# Interface mutations in a minibinder against an Actinoplanes I36 family protein

The starting design was a 92-residue minibinder that laid two helices against a peptidase inhibitor family I36 protein from Actinoplanes. All structures and binding effects described here were predicted by computation, not measured in a laboratory.

Target sequence: MMLTAVAGVGSTLVASPASAHPVSWGWSDNHTLCTQSWCVRNGNVVRMWQAILWVDGFDNGQGTGFIDGGYGTNTHNQTFQYQYTYIGDNQSDGEVGPITWGFAQRFCDDWISGSYTYYVYCGQPSGTRTMQMRENRSTGEWSFVNPRTGAWTGSSH

Starting binder sequence: MTKEEKNKIREEEIEELLREIEELNAFNRMARKIAKKIVKEINDADDILSEKEKQKEKRKLYRALFEIEDDLKEVKDKKYRKIEKLEQEIKQ

Predicted complex (target, then binder):
């Protein structure tokens, strides 16, 4: 019964032919998250990243309590572990920049329904956690079902 | 050919693209099922691999799986873009 999904970025063309990501609007241009004052450190985009970490099992042992919307030392350390586990030593700085965001934008399922393309973020293959996400087909805004609250939560900007 | 006849063809094209996307998703699920089995084999290899070696082997597996998923996403994105274009043409 897996629903057939219509993919996210419809007729949008690639941002640049020289870039490695040609045909869709990706997460690589999302806000940089880190503990520093020049980063986004609070809010729903931080909750989205923390939820991604939670799905992958990097929750500082706090379960869904880890998803608190504040990018502090605990989120930094779990981001480092995510990067070390999946990406590599030279990308493990505990900060969510274009490479880490771009890497994280991967899903095990997707379908279209109404105004949205829906996705399932599945995390590591041996894990049991998943998270439903969606992109508004007209605005490009992303939302996720916040594991802490069970509610659709908007995360764009 | 009438506008209605052209739109029926466009709708049929959309349905075929959706079926193709479903097949790619099924392939992704199969790849993840295989990856899960390999992770279990790595984790169970206590007599061969240290914990550090297990983590290194799992990273190789994750990278391989994720490269497959990235390639599938690229193909699916193109199909979704075609669907959106067809939907726009139907509205005209």
């Amino acid at each position: 019964m897996m629903l057939t999904a219509v993919a996210g970025v419809g007729s949008t063309l690639v941002a640049s032919p020289a870039s490695a990501h040609p045909v869709s609007w990706g997460w690589s241009d999302n806000h940089t998250l880190c503990t520093q004052s020049w980063c986004v450190r609070n809010g729903n985009v931080v909750r989205m990243w923390q939820a991604i970490l939670w799905v992958d099992g990097f929750d500082n042992g706090q379960g869904t309590g880890f998803i608190d919307g504040g990018y502090g030392t605990n989120t930094h350390n779990q981001t480092f572990q995510y990067q070390y586990t999946y990406i590599g030593d030279n990308q493990s700085d505990g900060e969510v920049g274009p490479i880490t965001w771009g890497f994280a934008q991967r899903f095990c399922d997707d379908w279209i329904s109404g105004s949205y393309t829906y996705y399932v973020y599945c995390g590591q293959p041996s894990g049991t956690r998943t998270m439903q996400m969606r992109e508004n087909r007209s605005t490009g805004e992303w939302s996720f079902v916040n594991p802490r609250t069970g509610a659709w939560t908007g995360s764009s900007h | 050919m009438t506008k209605e006849e052209k739109n029926k063809i466009r709708e049929e094209e959309i349905e075929e693209l959706l079926r193709e996307i479903e097949e790619l998703n099924a392939f992704n699920r199969m790849a993840r099922k295989i990856a899960k089995k390999i992770v279990k084999e790595i984790n169970d290899a206590d007599d061969i691999l240290s914990e550090k070696e297990k983590q290194k082997e799992k990273r190789k597996l994750y990278r391989a799986l994720f490269e497959i998923e990235d390639d599938l996403k690229e193909v699916k994105d193109k199909k979704y873009r075609k669907i959106e274009k067809l939907e726009q043409e139907i509205k005209q």

In binder helix 1, Asn25, Asn28 and Arg29 made polar contacts along the target's Phe107–Asp110 stretch, and Arg32 hydrogen-bonded to the backbone of target Gly123. Binder Ala35, Lys36, Tyr62 and Leu65 surrounded Pro125 in the same target loop. In helix 2, Phe66 lay against target Tyr86, Phe103 and Arg106, while Arg59, Glu69, Lys76 and Glu87 formed salt bridges with target Asp89, Arg106, Asp110 and Arg137, respectively.

Each mutant was made from and compared with the best design so far, called the reference. All mutations are in the binder.

## 1. R32E/Y62H/E84D

Predicted affinity fell sharply for R32E/Y62H/E84D. Glu32 touched target Cys108 but lacked arginine's hydrogen bond to the Gly123 backbone, as expected of a carboxylate that cannot donate to a carbonyl. His62 hydrogen-bonded to target Tyr86 but gave up Thr85, and Asp84 gained a salt bridge with target Arg137. The binder shifted, and its Arg59 lost a bond to the backbone of target Tyr84. The lost backbone bonds may have outweighed the new contacts.

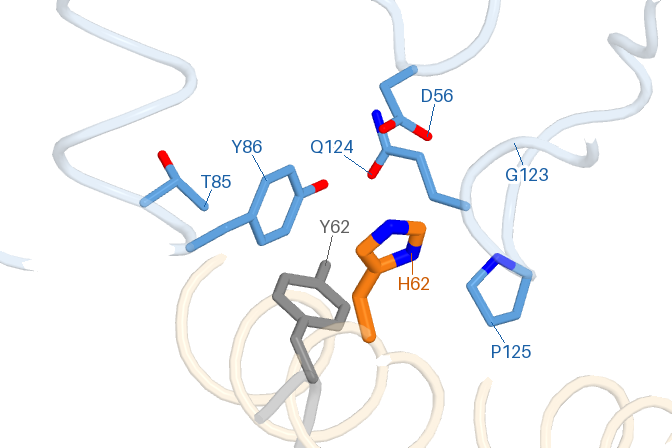
Y62H near target Thr85, Tyr86, Gln124 and Pro125, with the old side chain gray, the new one orange and target residues blue. The close-ups each come from a single predicted structure, whose polar contacts are dashed; a bond that most other predictions lack is treated as absent in the text.

## 2. K36E/K79L/E84D

K36E/K79L/E84D left predicted affinity essentially unchanged. Although the binder moved, position 36 still rested against target Pro125 after its charge reversal, and position 79 made no lasting contact as either residue. Asp84 again paired with target Arg137, with no net benefit. The starting design remained the reference.

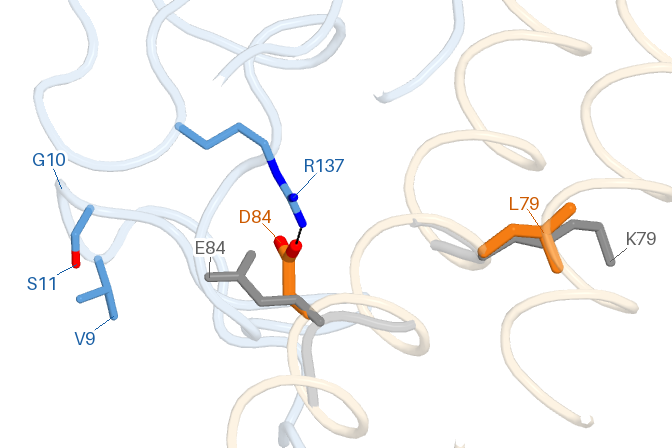
E84D and K79L, shown with target Val9, Gly10, Ser11 and Arg137.

## 3. F66K

F66K produced a predicted gain and became the reference. Phenylalanine had leaned on target Tyr86, Phe103 and Arg106. Lysine kept the latter two contacts and added hydrogen bonds to the backbone of target Gly102 and Gln105. This site probably suits a side chain with a hydrocarbon stem and a tip that donates to carbonyls. As the binder resettled, Arg29 and Arg32 gained bonds to the backbone of target Cys108 and Cys122, respectively, while Tyr62 left target Thr85.

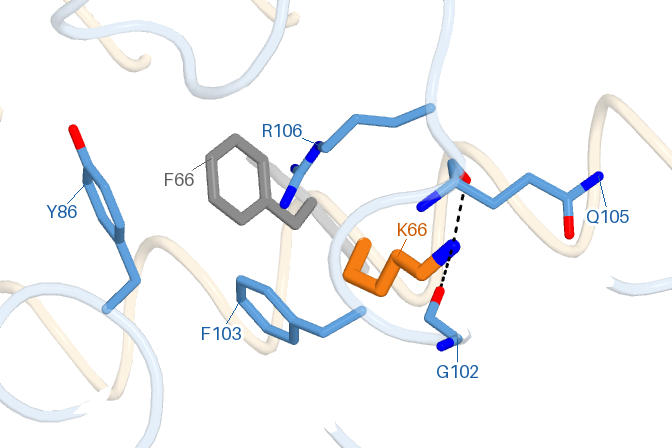
F66K among target Tyr86, Gly102, Phe103, Gln105 and Arg106.

## 4. E11D/N28G/Y62Q

E11D/N28G/Y62Q gave a predicted loss. Position 11 stayed out of contact, while Gly28 lost asparagine's hydrogen bond to the backbone of target Phe107; glycine also tends to destabilize helices. Gln62 retained target Tyr86 and Pro125 and added hydrogen bonds to Arg106 and Gln124. However, the new cysteine backbone bonds of mutant 3 disappeared, and binder Glu22 approached the like-charged target Asp109. No single mutation could be assigned the loss.

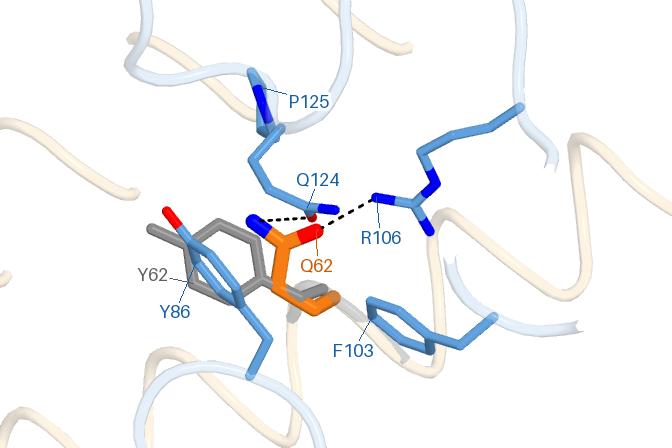
Y62Q with target Tyr86, Phe103, Arg106, Gln124 and Pro125, the old binder overlaid on the new pose.

## 5. E15M/L18F/K73R

With E15M/L18F/K73R, predicted affinity fell. Met15, like the glutamate before it, found no steady partner. Phe18 newly reached target Ile112, and Arg73 lay against target Gln105, which lysine had only grazed. The binder moved, however, and its Glu87 lost the salt bridge to target Arg137, possibly costing more than the bulkier residues supplied.

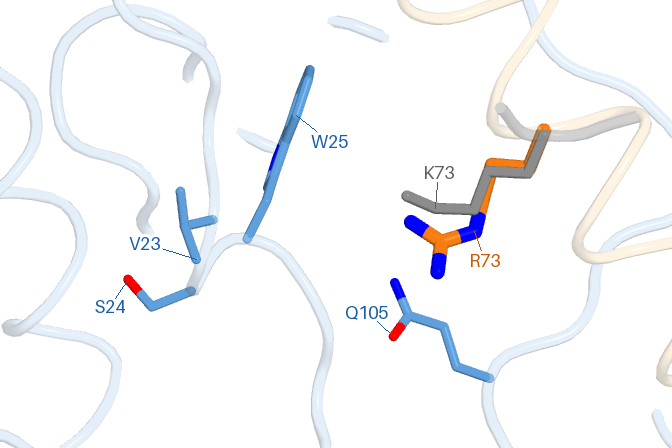
K73R beside target Val23, Ser24, Trp25 and Gln105.

## 6. Q55H/E69Q/E84Y

Predicted affinity rose with Q55H/E69Q/E84Y, which became the reference, with Lys66 retained. His55 preserved glutamine's bond to the backbone of target Tyr84 and added close contact with that residue. Gln69 stayed against target Arg106 but exchanged the salt bridge for a hydrogen bond to the Phe107 backbone, plausibly because an amide can act as a donor. Binder Tyr84 rested against target Arg137, where glutamate had made only marginal contact; aromatic rings often pair well with arginine.

Elsewhere, binder Arg63 and Lys66 gained bonds to the backbone of target Ile87 and Phe103, respectively, and an unfavorable approach of binder Arg32 to target Arg106 disappeared. The contributions of the three mutations were not separated.

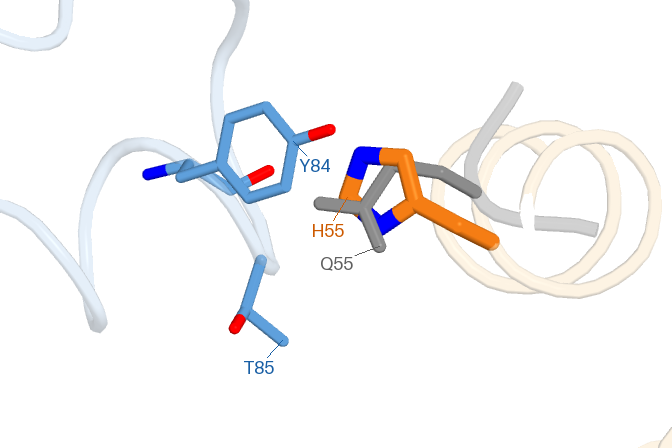
Q55H next to target Tyr84 and Thr85.

## 7. L18V

L18V had no clear effect on predicted affinity and was not retained. Leu18 touched target Ile112 in the reference, whereas the shorter valine did not. Contacts with target Gln105, Arg106 and Arg137 also loosened, suggesting that none of this packing was decisive.

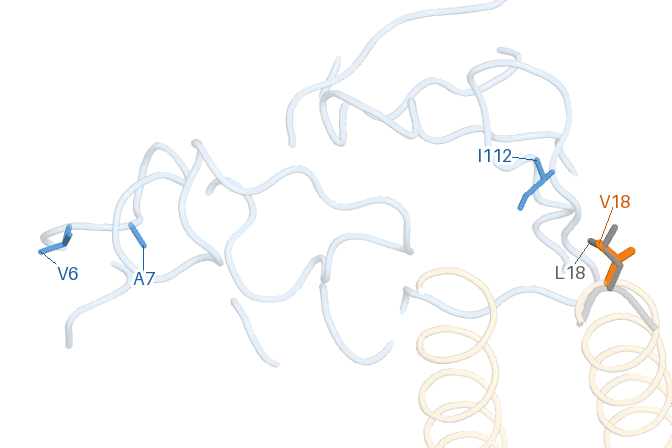
L18V near target Val6, Ala7 and Ile112.

## 8. E22R/R32S/R63E

A predicted loss followed E22R/R32S/R63E. Position 22 had no stable contact before or after. Ser32 merely brushed the target's Gln124–Ser126 loop, losing arginine's contact with Cys108 and its bond to the Gly123 backbone. Glu63 lost the bond to target Ile87. The binder shifted, drawing Ala35 and Leu65 off target Pro125. Together with mutant 1, this suggested that position 32 benefits from a long hydrogen-bond donor, although it was never mutated alone.

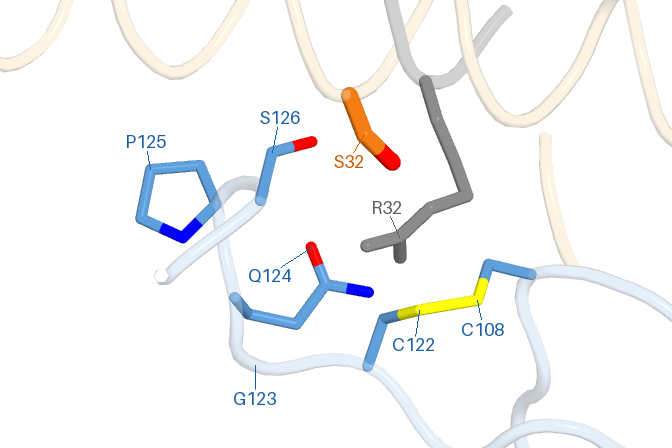
R32S with target Cys108 and the Cys122–Ser126 loop.

## 9. L18Y/K36A/E87R

L18Y/K36A/E87R lowered predicted affinity. Tyr18 made weaker contact with target Ile112 than leucine had, and Ala36 kept target Pro125 but not Ser126. Binder Arg87 replaced the salt-bridge partner of target Arg137 with a like charge, and binder Tyr84 left that arginine as the helices moved. As in mutant 5, the broken salt bridge was a plausible cause.

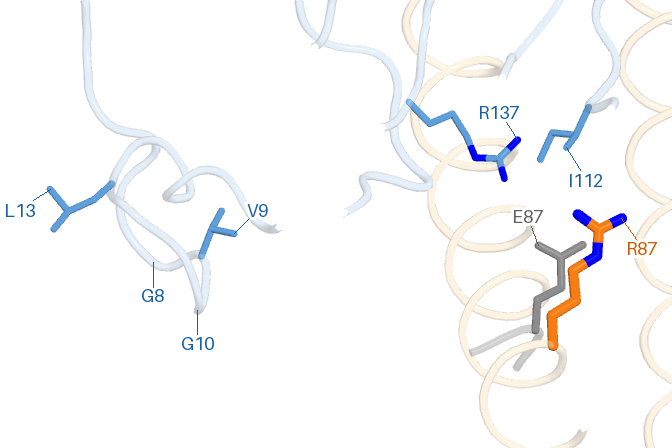
E87R near target Val9, Leu13, Ile112 and Arg137.

## 10. R63I

Predicted affinity held steady with R63I, and the reference was kept. Isoleucine could not reproduce arginine's hydrogen bond to the backbone of target Ile87, while binder Arg59 gained contact with target Thr85. The bond thus appeared dispensable, making its removal an unlikely sole explanation for mutant 8.

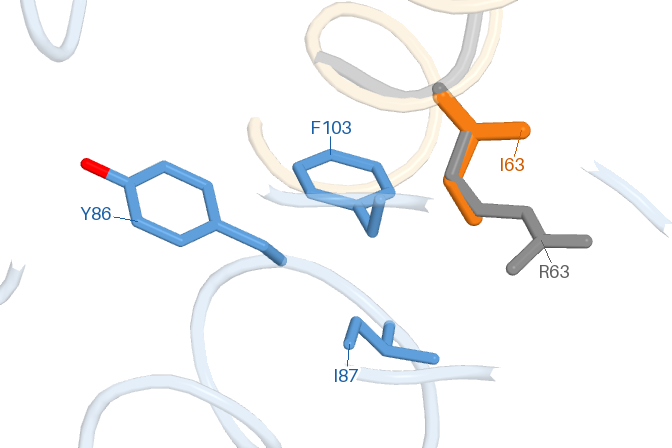
R63I beside target Tyr86, Ile87 and Phe103.

## 11. R29F/K36L/L65M

For R29F/K36L/L65M, predicted affinity declined. Phe29 lost the salt bridge with target Asp109 and found no replacement. Leu36 preserved lysine's contacts with target Pro125 and Ser126, but Met65 met Pro125 only loosely, where leucine had fitted closely. Either the missing charge pair or the looser fit could have contributed, despite new contacts from binder Arg32 to the same loop.

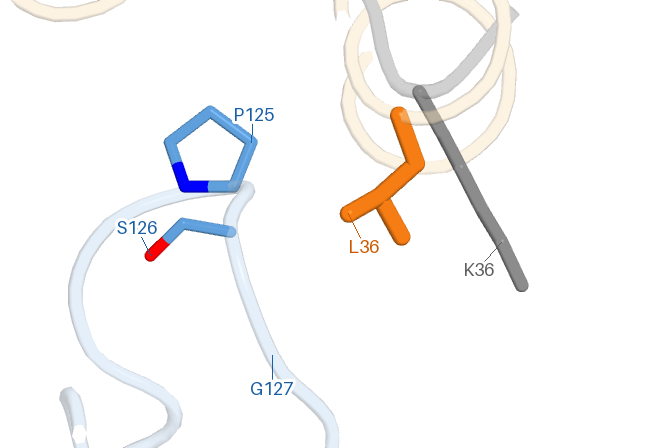
K36L with target Pro125, Ser126 and Gly127.

## 12. K36Q/R59T/Y62K

K36Q/R59T/Y62K caused a large predicted loss. Gln36 retained only target Pro125. The short Thr59 lost arginine's salt bridge with target Asp89, its bond to the Tyr84 backbone and its packing against Tyr86 and Gly88. Lys62 hydrogen-bonded to target Gln124 but left Pro125. The binder shifted, and His55 no longer lay against target Tyr84. Weakening neighboring anchors at positions 59 and 62 together probably accounted for much of the decline.

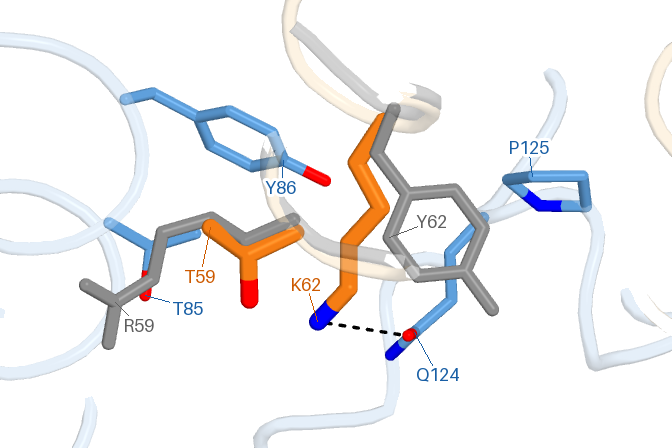
Y62K and R59T with target Thr85, Tyr86, Gln124 and Pro125, the old binder overlaid on the new pose.

## 13. Q88E

Q88E was neutral for predicted affinity and was not carried forward. Neither residue at this position, late in helix 2, engaged the target steadily, so the added charge had no evident partner.

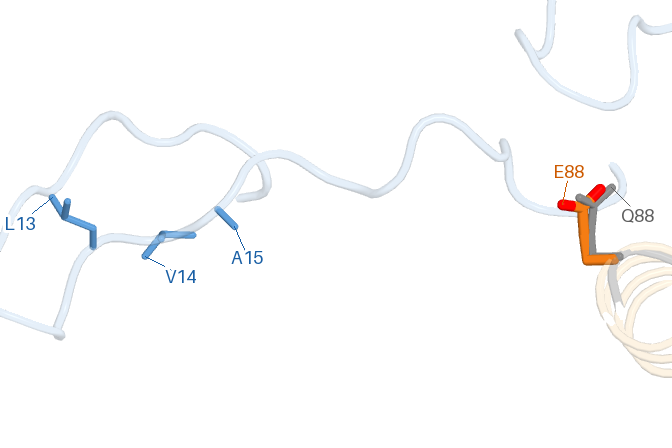
Q88E, shown with target Leu13, Val14 and Ala15.

## 14. E15W

E15W brought neither a predicted gain nor a predicted loss. Despite its large hydrophobic ring, tryptophan made no more lasting contact with the target than glutamate had. The reference stood.

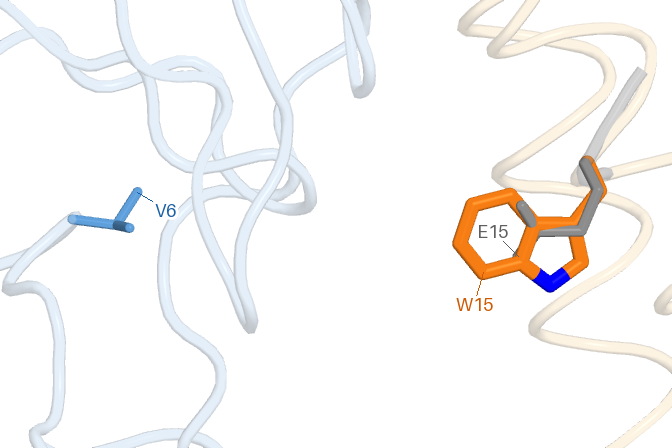
E15W, shown with target Val6.

## 15. R29K

With R29K, predicted affinity stayed about level, and Arg29 was kept. Lysine preserved the salt bridge with target Asp109. Compared with Phe29 in mutant 11, this suggested that positive charge mattered more here than the particular basic residue.

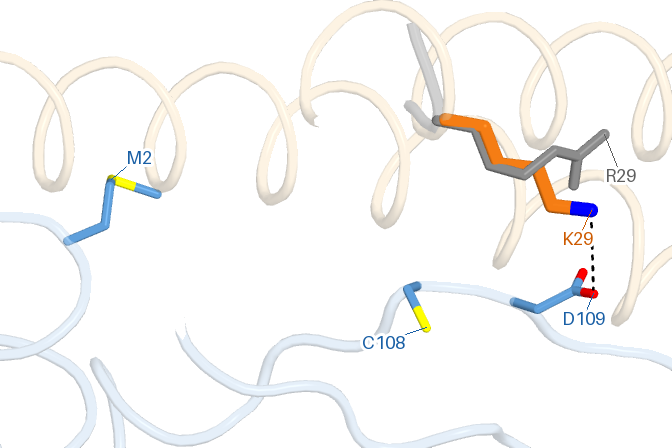
R29K near target Met2, Cys108 and Asp109.

## 16. E15Q

E15Q made little difference to predicted affinity and was set aside. Removing the charge created no target contact, consistent with position 15 lying outside the interface.

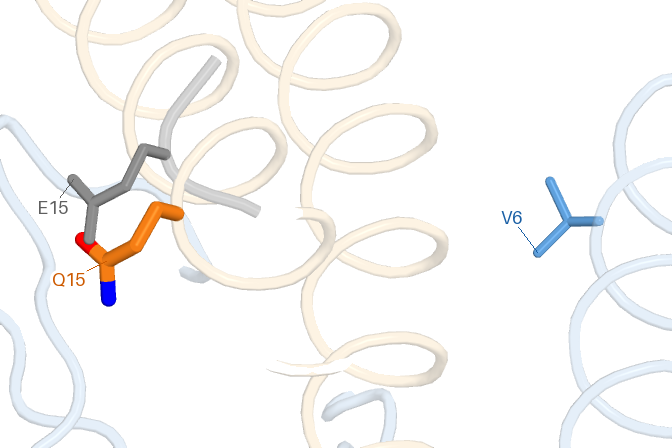
E15Q, shown with target Val6.

## 17. E11D

E11D alone left predicted affinity much as it was. Neither acidic residue contacted the target consistently, which pointed to N28G, Y62Q or both as the source of the predicted loss in mutant 4.

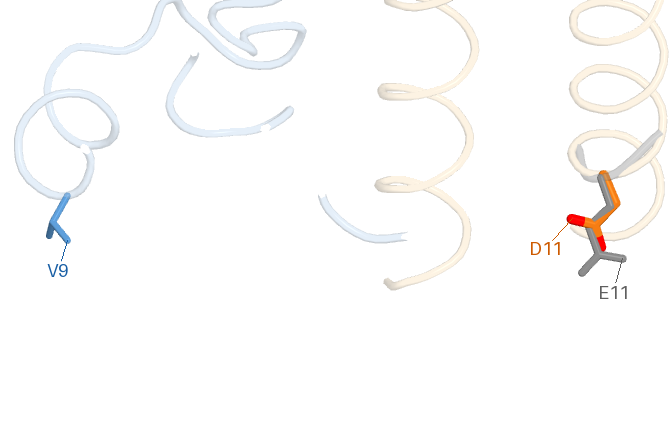
E11D, shown with target Val9.

## Final design

The best design was mutant 6, carrying Q55H/F66K/E69Q/E84Y. Its predicted affinity was far higher than that of the starting design, and its interface was modelled with confidence.

Final binder sequence: MTKEEKNKIREEEIEELLREIEELNAFNRMARKIAKKIVKEINDADDILSEKEKHKEKRKLYRALKEIQDDLKEVKDKKYRKIYKLEQEIKQ

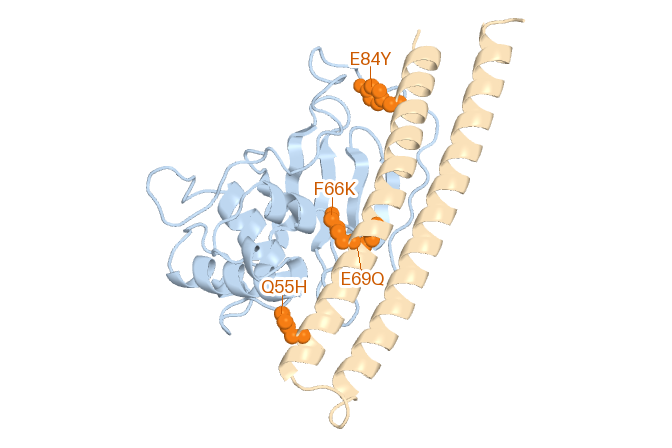
The final complex, with the target pale blue, the binder pale orange and side chains that differ from the start as orange spheres.

## What the predictions favor

The predictions favored hydrogen-bond donors directed at the target backbone. The clearest case was binder Lys66, reaching target Gly102, Phe103 and Gln105. Binder Asn28 and Gln69 at target Phe107, Arg32 at Gly123, and His55 and Arg59 at Tyr84 fitted the same pattern, although their evidence came from combined mutations.

The preferred charge pattern placed binder Arg59 against target Asp89, arginine or lysine at position 29 against Asp109, Lys76 against Asp110, and Glu87 against Arg137, which binder Tyr84 also touched. Around target Tyr86 and Pro125, the predictions favored keeping binder Tyr62 and Leu65; every mutant replacing Tyr62 fared worse, even with added hydrogen bonds.

Changes to avoid, on this evidence, were shortening the donors at binder positions 28, 32 and 59 and removing or reversing the paired charges at 29 and 87. Positions 11, 15, 18, 36, 63, 79 and 88 each tolerated at least one substitution, but none offered a predicted gain.